Binding an exposed β-sheet with a helix and a strand

An exposed β-sheet poses a mixed chemical problem. Its edge offers backbone hydrogen bonds, while its face intersperses nonpolar side chains with polar groups that are costly to strip of water. Here the sheet belongs to a DUF2808 domain-containing protein from Thermosynechococcus, and its partner is a 64-residue minibinder. All structures and binding outcomes below come from computation, not experiment.

Target sequence: MIAATLLALSVGAHTYAIAPQVPAMVAQPAQPAGTTFYADMGEGLFRISGRPNQKVTFMSIAIDPQKVADINMQLADGNYIGFSGNVMQQDAYNLRIRLTSSGMADANGTLNIRYGGQQSILNLAGNGQLDGQPFVLTFRGKMK

Starting binder: MITFRELIRLVVQEIFLLKISIFKKIEDSDEDEIDVDIEIKQKVSYGGKSEEISFKRNIKKNKN

Computed backbone of the complex, before any changes:
């Protein structure tokens, strides 16, 4: 539903102009640490049993303060794949995420990400299962 | 009834789509030199909870 998304965009400081109000009627508390993103346009491959190989053209990883990760990618055909997971390890150079789901579908596996500067992605590699089907995912960021 | 975490995930998805649009415009640009600062900062407040979502990136691209 687009309306729910528009509601979220109208609350507080906005990066986009038109959004319905998520109730600002509740006083806003002081700001704790927030959600951060890593994102890049690039070249990657999503291989999953029983489907044609798909090229990955964009990768985005969001990490919330509870170390829950949302991984979203755009495929060359314009479709999207999203995973949810938990950060298992994070240091100055690397991020490891254990996958738990993909929307309504069951998912498991591990993604290993090497950071670039400025919240970019140098590369990402991983494997697991999506709805019981083994997959392999690779991605290399190309924006500098 | 939507939870605060579900609302944050919806906002994250919208920001993902916005980032695709921005990065594609930068990639498709014909300019000789590109030096673009991207800052997306969104505060979300709902049900007495609040969170800031942020993304900051600089992209430099030289055609030659």
């Amino acid at each position: 539903m687009i309306a729910a998304t528009l509601l979220a965009l109208s609350v507080g400081a906005h990066t986009y102009a038109i959004a319905p109000q998520v109730p600002a009627m509740v006083a806003q508390p002081a700001q704790p640490a927030g959600t951060t993103f890593y994102a890049d346009m690039g070249e990657g491959l999503f291989r999953i049993s029983g489907r044609p190989n798909q090229k990955v053209t964009f990768m985005s990883i969001a990490i919330d303060p509870q170390k829950v990760a949302d991984i979203n990618m755009q495929l060359a055909d314009g479709n999207y794949i999203g995973f949810s997971g938990n950060v298992m390890q994070q240091d100055a150079y690397n991020l490891r995420i254990r996958l738990t789901s993909s929307g309504m579908a069951d998912a498991n596996g591990t993604l290993n990400i090497r950071y670039g500067g400025q919240q970019s992605i140098l590369n990402l590699a991983g494997n697991g299962q999506l709805d019981g089907q083994p997959f392999v995912l690779t991605f290399r960021g190309k924006m500098k | 009834m939507i939870t605060f975490r579900e609302l944050i995930r919806l906002v994250v998805q919208e920001i993902f789509l916005l980032k695709i649009s921005i990065f594609k415009k930068i990639e498709d640009s014909d300019e000789d030199e590109i030096d673009v600062d991207i800052e997306i900062k969104q505060k979300v407040s709902y049900g007495g909870k609040s969170e800031e979502i942020s993304f900051k990136r600089n992209i430099k691209k030289n055609k030659n």

The binder lays its helix across the sheet and pairs its second strand with the target's backbone at T35 and F37. Each design is made from the best design so far, and its replacements are kept only where stated.

With D35E and I53F, predicted binding goes up, and both are kept. Position 35, in the first strand, makes no lasting contact, while F53, in the second, covers target T35 and F37 as isoleucine did. The larger ring may fit better, but it is not tested alone, and binder L7 also gains a contact with target I2.

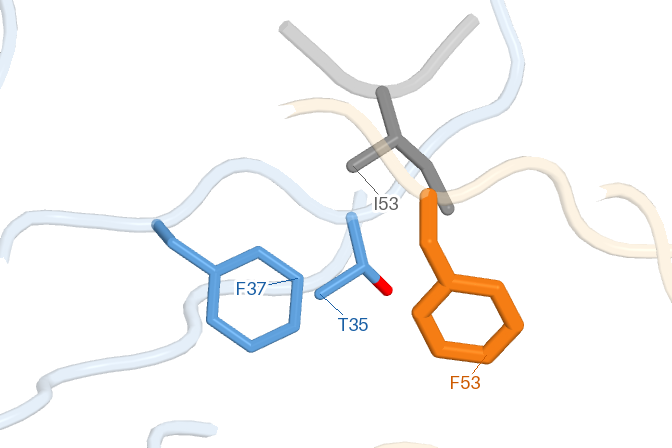
I53F beside target T35 and F37, with the old side chain gray, the new one orange and target residues blue. Here and below, any dashes link polar atoms that lie close in one sampled model; the discussion ignores those that don't recur across predictions.

Modelling places L17V with F23A far below the best design so far. On the helix, L17 rested on target Y80, and F23 on target M41, F58 and M143. No reliable pose emerges, perhaps because both replacements remove nonpolar surface.

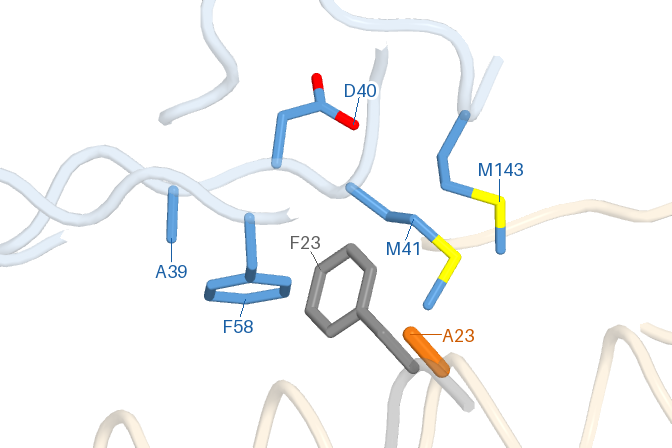
F23A overlaid on the earlier pose, near target M41, F58 and M143.

With F23M alone in place, the binder is expected to bind far worse. It cannot be placed with confidence, suggesting that a flexible nonpolar chain cannot substitute for the flat ring among target M41, F58 and M143.

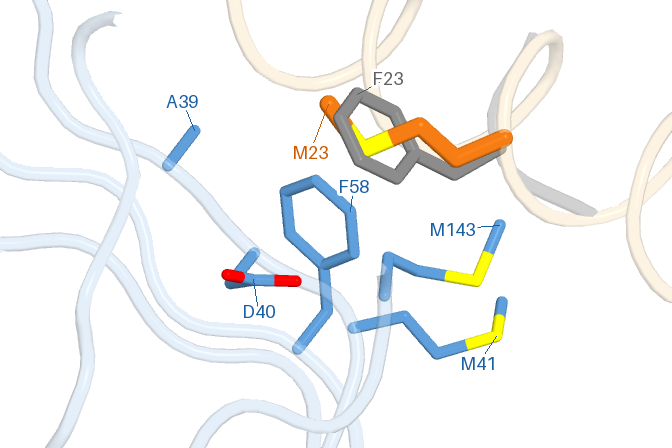
F23M superposed on the earlier pose, beside target M41, F58 and M143.

In the design with V12I and I34L, predicted recognition improves, and both carry forward. The pose shifts, and helix residue I12 keeps valine's contacts with target F37 and A62 while also reaching D70. Position 34 has no steady contact either way, so the added methyl group at 12 is the likelier, though unproven, cause.

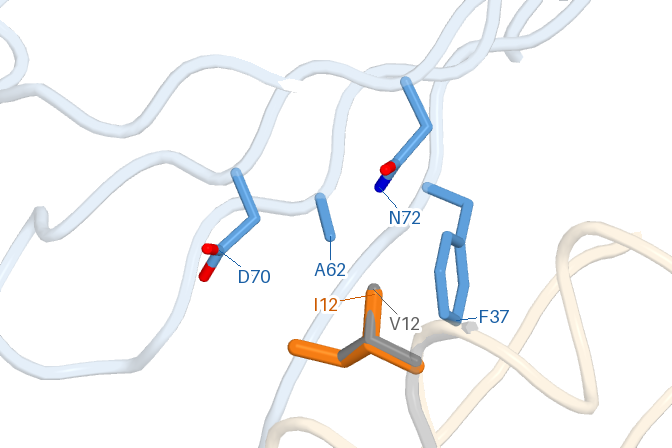
V12I among target F37, A62, D70 and N72.

The replacement I12Q modifies the same position, and computed affinity falls sharply. Glutamine loses target F37 and A62 and only grazes D70 in a shifted pose. A polar amide probably suits this nonpolar patch poorly.

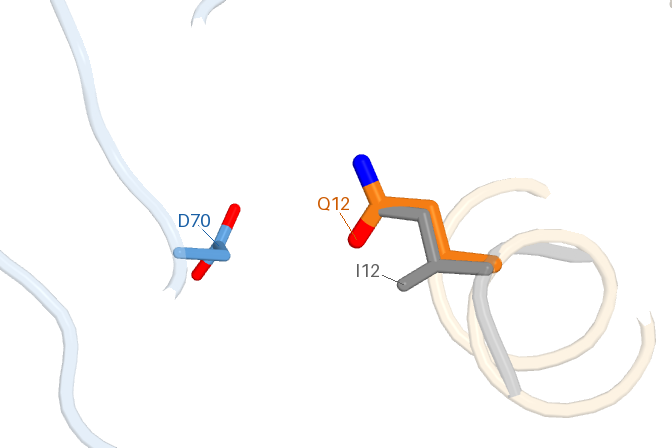
I12Q near target D70, with the old binder laid onto the new pose.

With Q13H and F16L, both in the helix, predicted binding goes down steeply. The binder moves, and H13 loses a faint contact with target N72. L16 retains target F58, N72 and Y80 but gives up S60 and M73. Loss of the broad ring is a plausible cause, although the two effects are not separated.

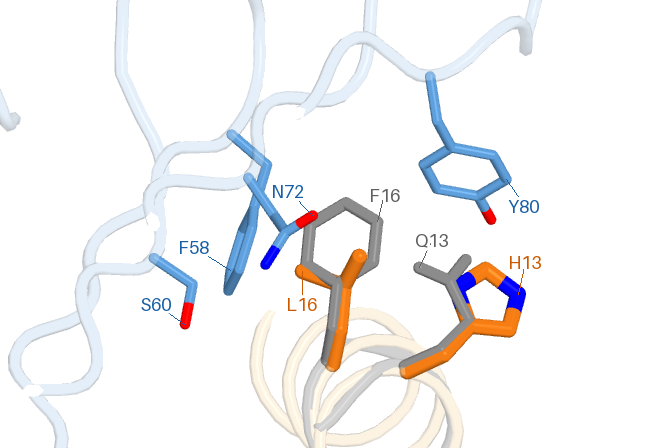
F16L and Q13H near target F58, S60, N72 and Y80, with the old binder on the new pose.

The calculation puts F23G far below the best design so far. Glycine leaves no side chain to meet target M41, F58 and M143, and may also destabilize the helix. No dependable complex is found.

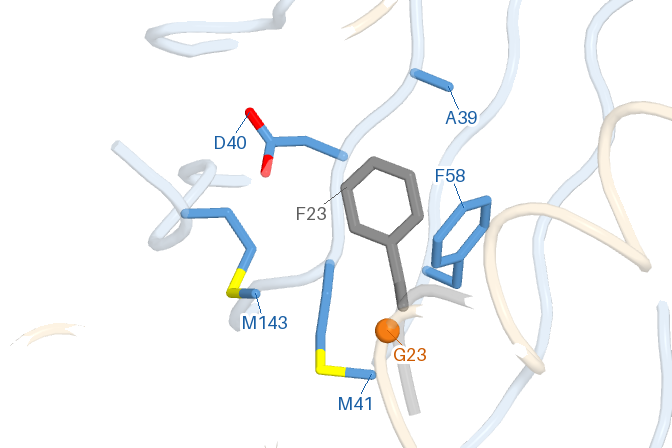
F23G on the earlier pose, facing target M41, F58 and M143.

Carrying E51Y, the binder is predicted to bind far worse. In the second strand, E51 hydrogen-bonded to both the backbone and side chain of target T35. Tyrosine may be unable to reproduce that arrangement, but its placement is too uncertain to tell.

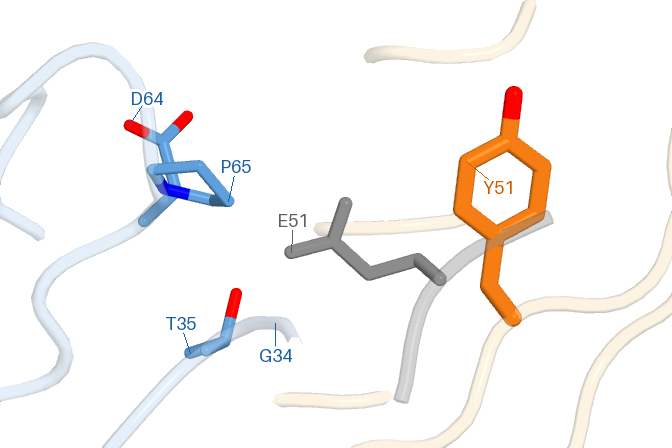
E51Y overlaid on the earlier pose, near target T35, D64 and P65.

In the R57G design, modelled recognition is far poorer. From the second strand, R57 formed a salt bridge with target D40, hydrogen-bonded to the backbone of A39 and M143, and lay against Q118 and S120. Removing that side chain probably explains why no convincing pose remains.

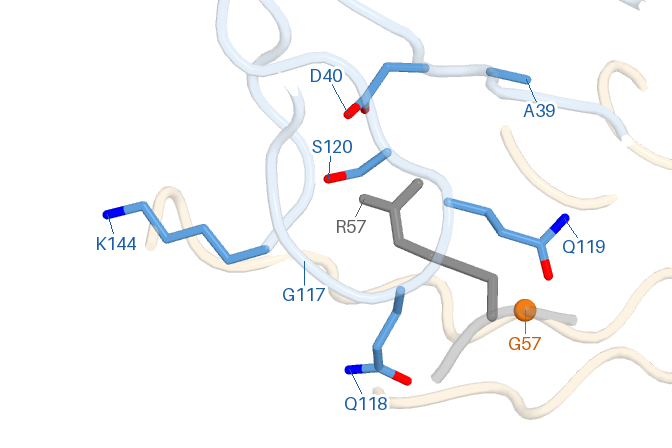
R57G on the earlier pose, near target A39, D40, Q118 and S120.

When S54G and N58Q are introduced, predicted affinity holds roughly steady. Despite a shift, G54 still pairs with target T35 and F37, adding a bond to Q119, and Q58 still bonds to target Q118. These bonds use the binder's backbone, which may explain the tolerance.

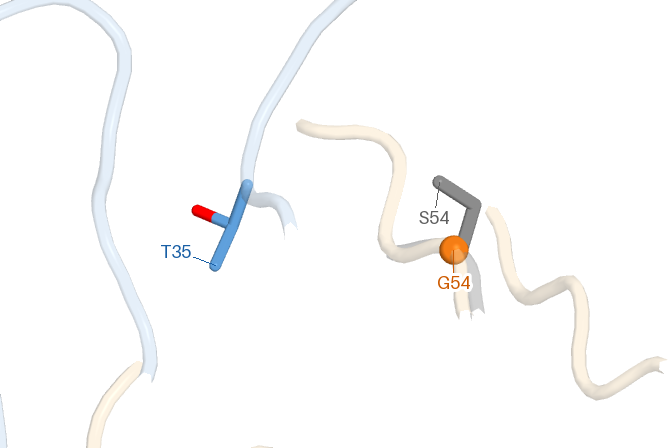
S54G beside target T35, with the old binder on the new pose.

With L17N and E51P, computed binding drops greatly, and no trustworthy pose results. The pair removes the leucine on target Y80 and the glutamate bonded to target T35. Proline may additionally distort the pairing strand.

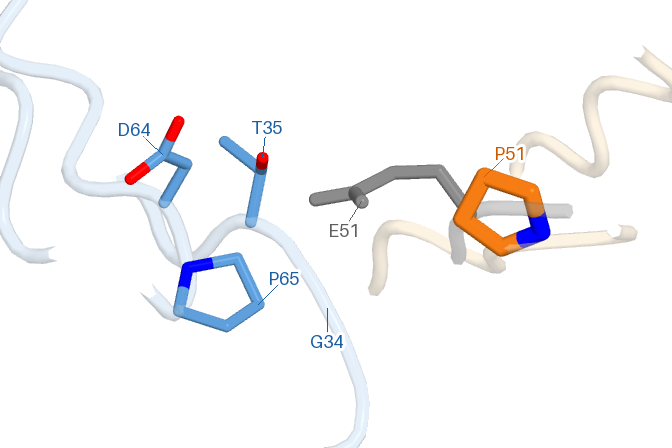
E51P superposed on the earlier pose, near target G34, T35 and P65.

Modelling ranks R5K with E51Y far below the best design so far. Helix residue R5 only brushed target D64, whereas E51 bonded to target T35. Since E51Y alone also leaves the complex unresolved, this says little about lysine.

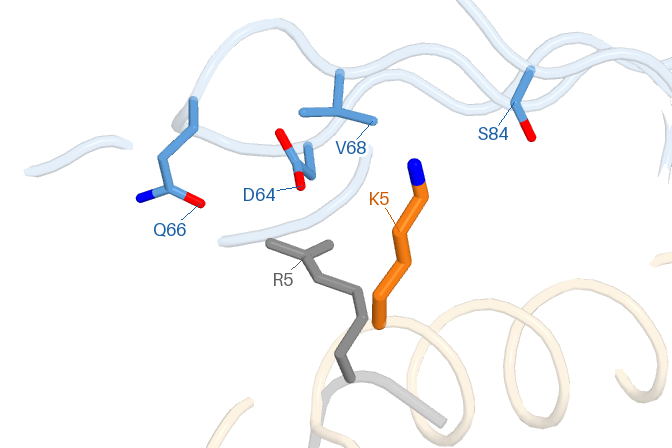
R5K on the earlier pose, near target D64, Q66, V68 and S84.

With K56R and R57F in place, much weaker binding is expected, and the pose is uncertain. K56 bonded to target Q119 through its backbone, which arginine could also do. The likelier problem is that phenylalanine cannot supply the hydrogen bonds of R57 or its salt bridge with target D40.

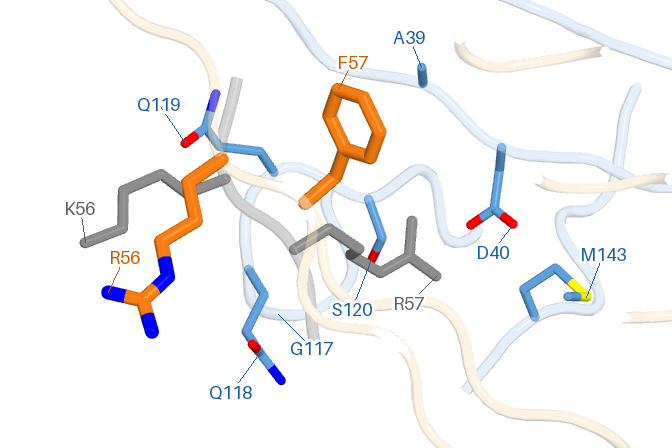
R57F and K56R on the earlier pose, near target D40, Q118 and Q119.

In the design with K19R and S54T, predicted recognition is far poorer. Helix residue K19 touched target A39 and F58 and hydrogen-bonded to S60, while binder S54 paired with the sheet edge. Either bulkier residue might crowd the interface, but without a reliable pose the cause stays open.

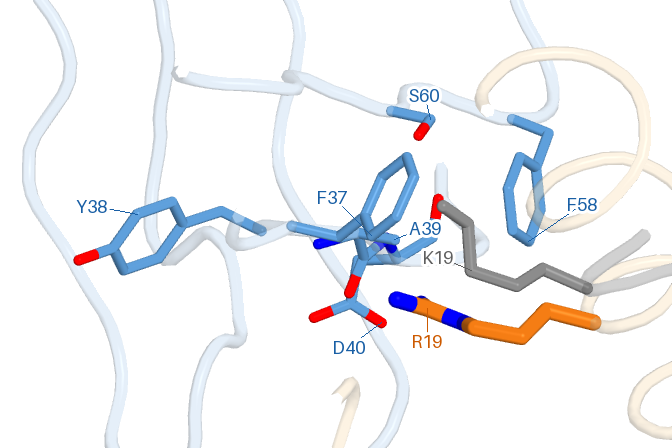
K19R overlaid on the earlier pose, near target A39, F58 and S60.

When the binder takes I15Y and S54Q, its computed affinity falls steeply. I15, on the helix, leaned on target F37, and S54 paired with target T35 and F37. Larger side chains may fit badly here, though no credible complex is available to show it.

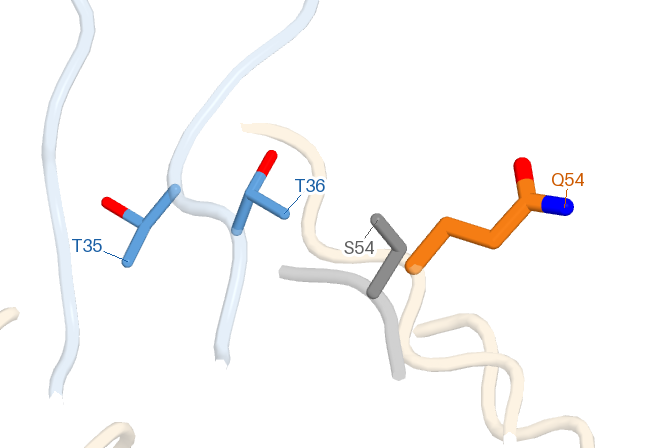
S54Q on the earlier pose, beside target T35 and T36.

With K19L, predicted binding goes up greatly, and the replacement is kept. Leucine retains target F58 but loses A39 and the hydrogen bond to S60. As the pose adjusts, binder F55 gains target Y38 and binder F16 leaves target S60. Holding a charge beside the target's aromatic rings probably cost more than the hydrogen bond repaid.

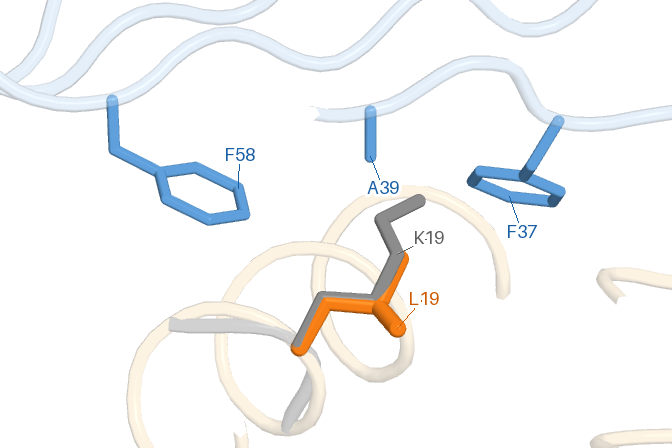
K19L near target F37, A39 and F58, with the old binder on the new pose.

The calculation places V36T with R57I below the best design so far. Position 36 has no stable contact before or after. In a shifted pose, I57 still meets target Q118 and S120 but loses the D40 salt bridge and the bonds to the target's backbone, suggesting that packing supplies only part of arginine's contribution.

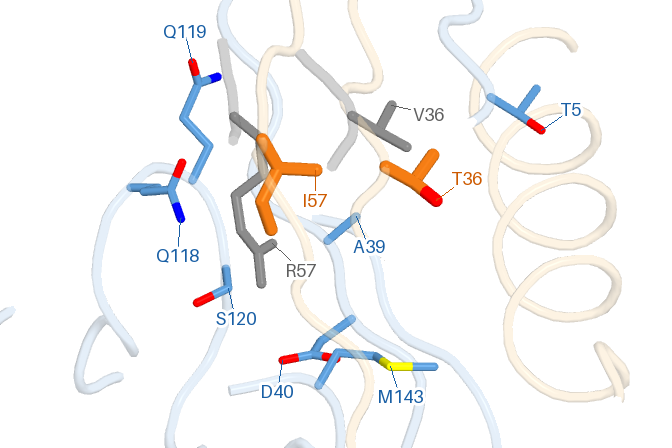
R57I and V36T, with target A39, D40, Q118, S120 and M143.

Given I20Q and E51F, the binder is expected to bind about as well as before. Helix residue Q20 keeps target F58 and Q74 and adds a hydrogen bond to the latter. F51 trades its bonds to target T35 for packing on T36, D64 and P65, and the shifted binder loses the backbone pairing of E52. Gains may offset losses, so glutamate at 51 is not indispensable in every setting.

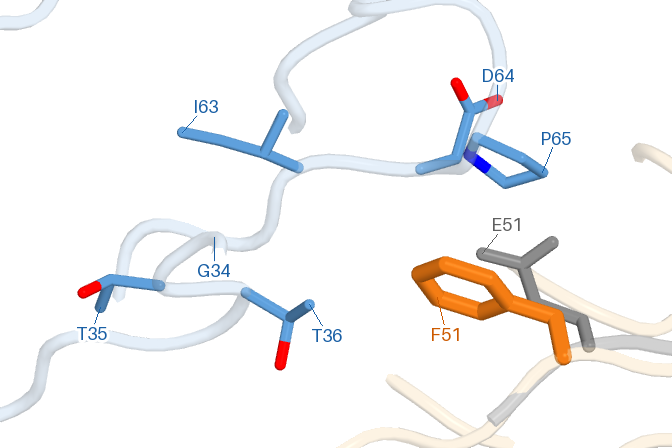
E51F among target T35, T36, D64 and P65.

In the design with L19M and E35D, modelled recognition is about equal to that of the best design so far. Position 35 still lacks a steady contact, while methionine, in a shifted pose, reaches target F37 and A39 as well as F58. The wider contact brings no evident gain, consistent with nonpolar character mattering more than reach at 19.

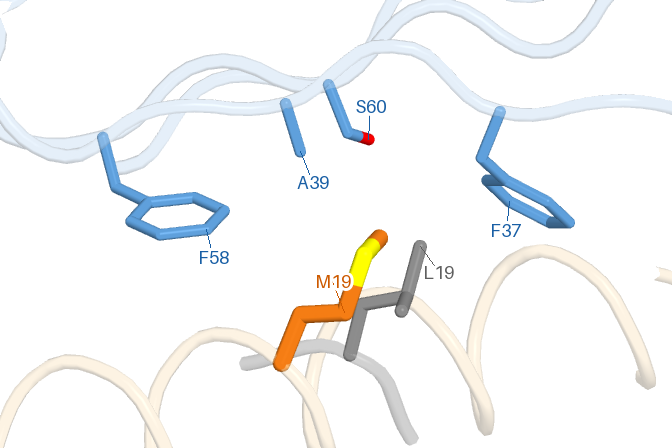
L19M beside target F37, A39, F58 and S60.

The best design overall carries V12I, K19L, I34L, D35E and I53F. Its interface is confidently modelled, and it is predicted to bind far better than the starting binder.

Final sequence: MITFRELIRLVIQEIFLLLISIFKKIEDSDEDELEVDIEIKQKVSYGGKSEEFSFKRNIKKNKN

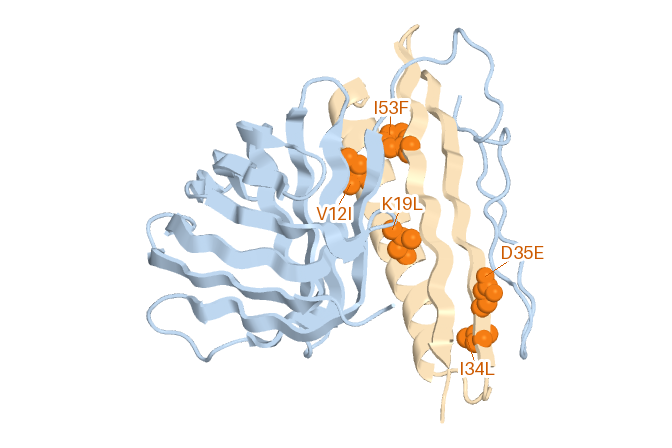
The final complex, with the target pale blue, the binder pale orange and side chains that differ from the start as orange spheres.

The predictions favor a largely nonpolar helix face over the target's sheet. Binder I12 and I15 cover target F37, while binder F16, L19 and F23 gather around target F58. The clearest preferences are for isoleucine over glutamine at 12, phenylalanine at 23, and an uncharged, nonpolar residue such as leucine or methionine at 19. Support for the ring at 16 comes only from a paired replacement.

Along the binder's second strand, they favor backbone pairing with target T35 and F37, and arginine at 57 opposite target D40. Glutamate at 51 suits target T35, although phenylalanine is tolerated alongside I20Q. The changes to avoid, by these predictions, are removing the helix's interface rings, placing a polar amide at 12 or a positive charge at 19, putting tyrosine at 51, and giving up the charge and hydrogen bonds of R57.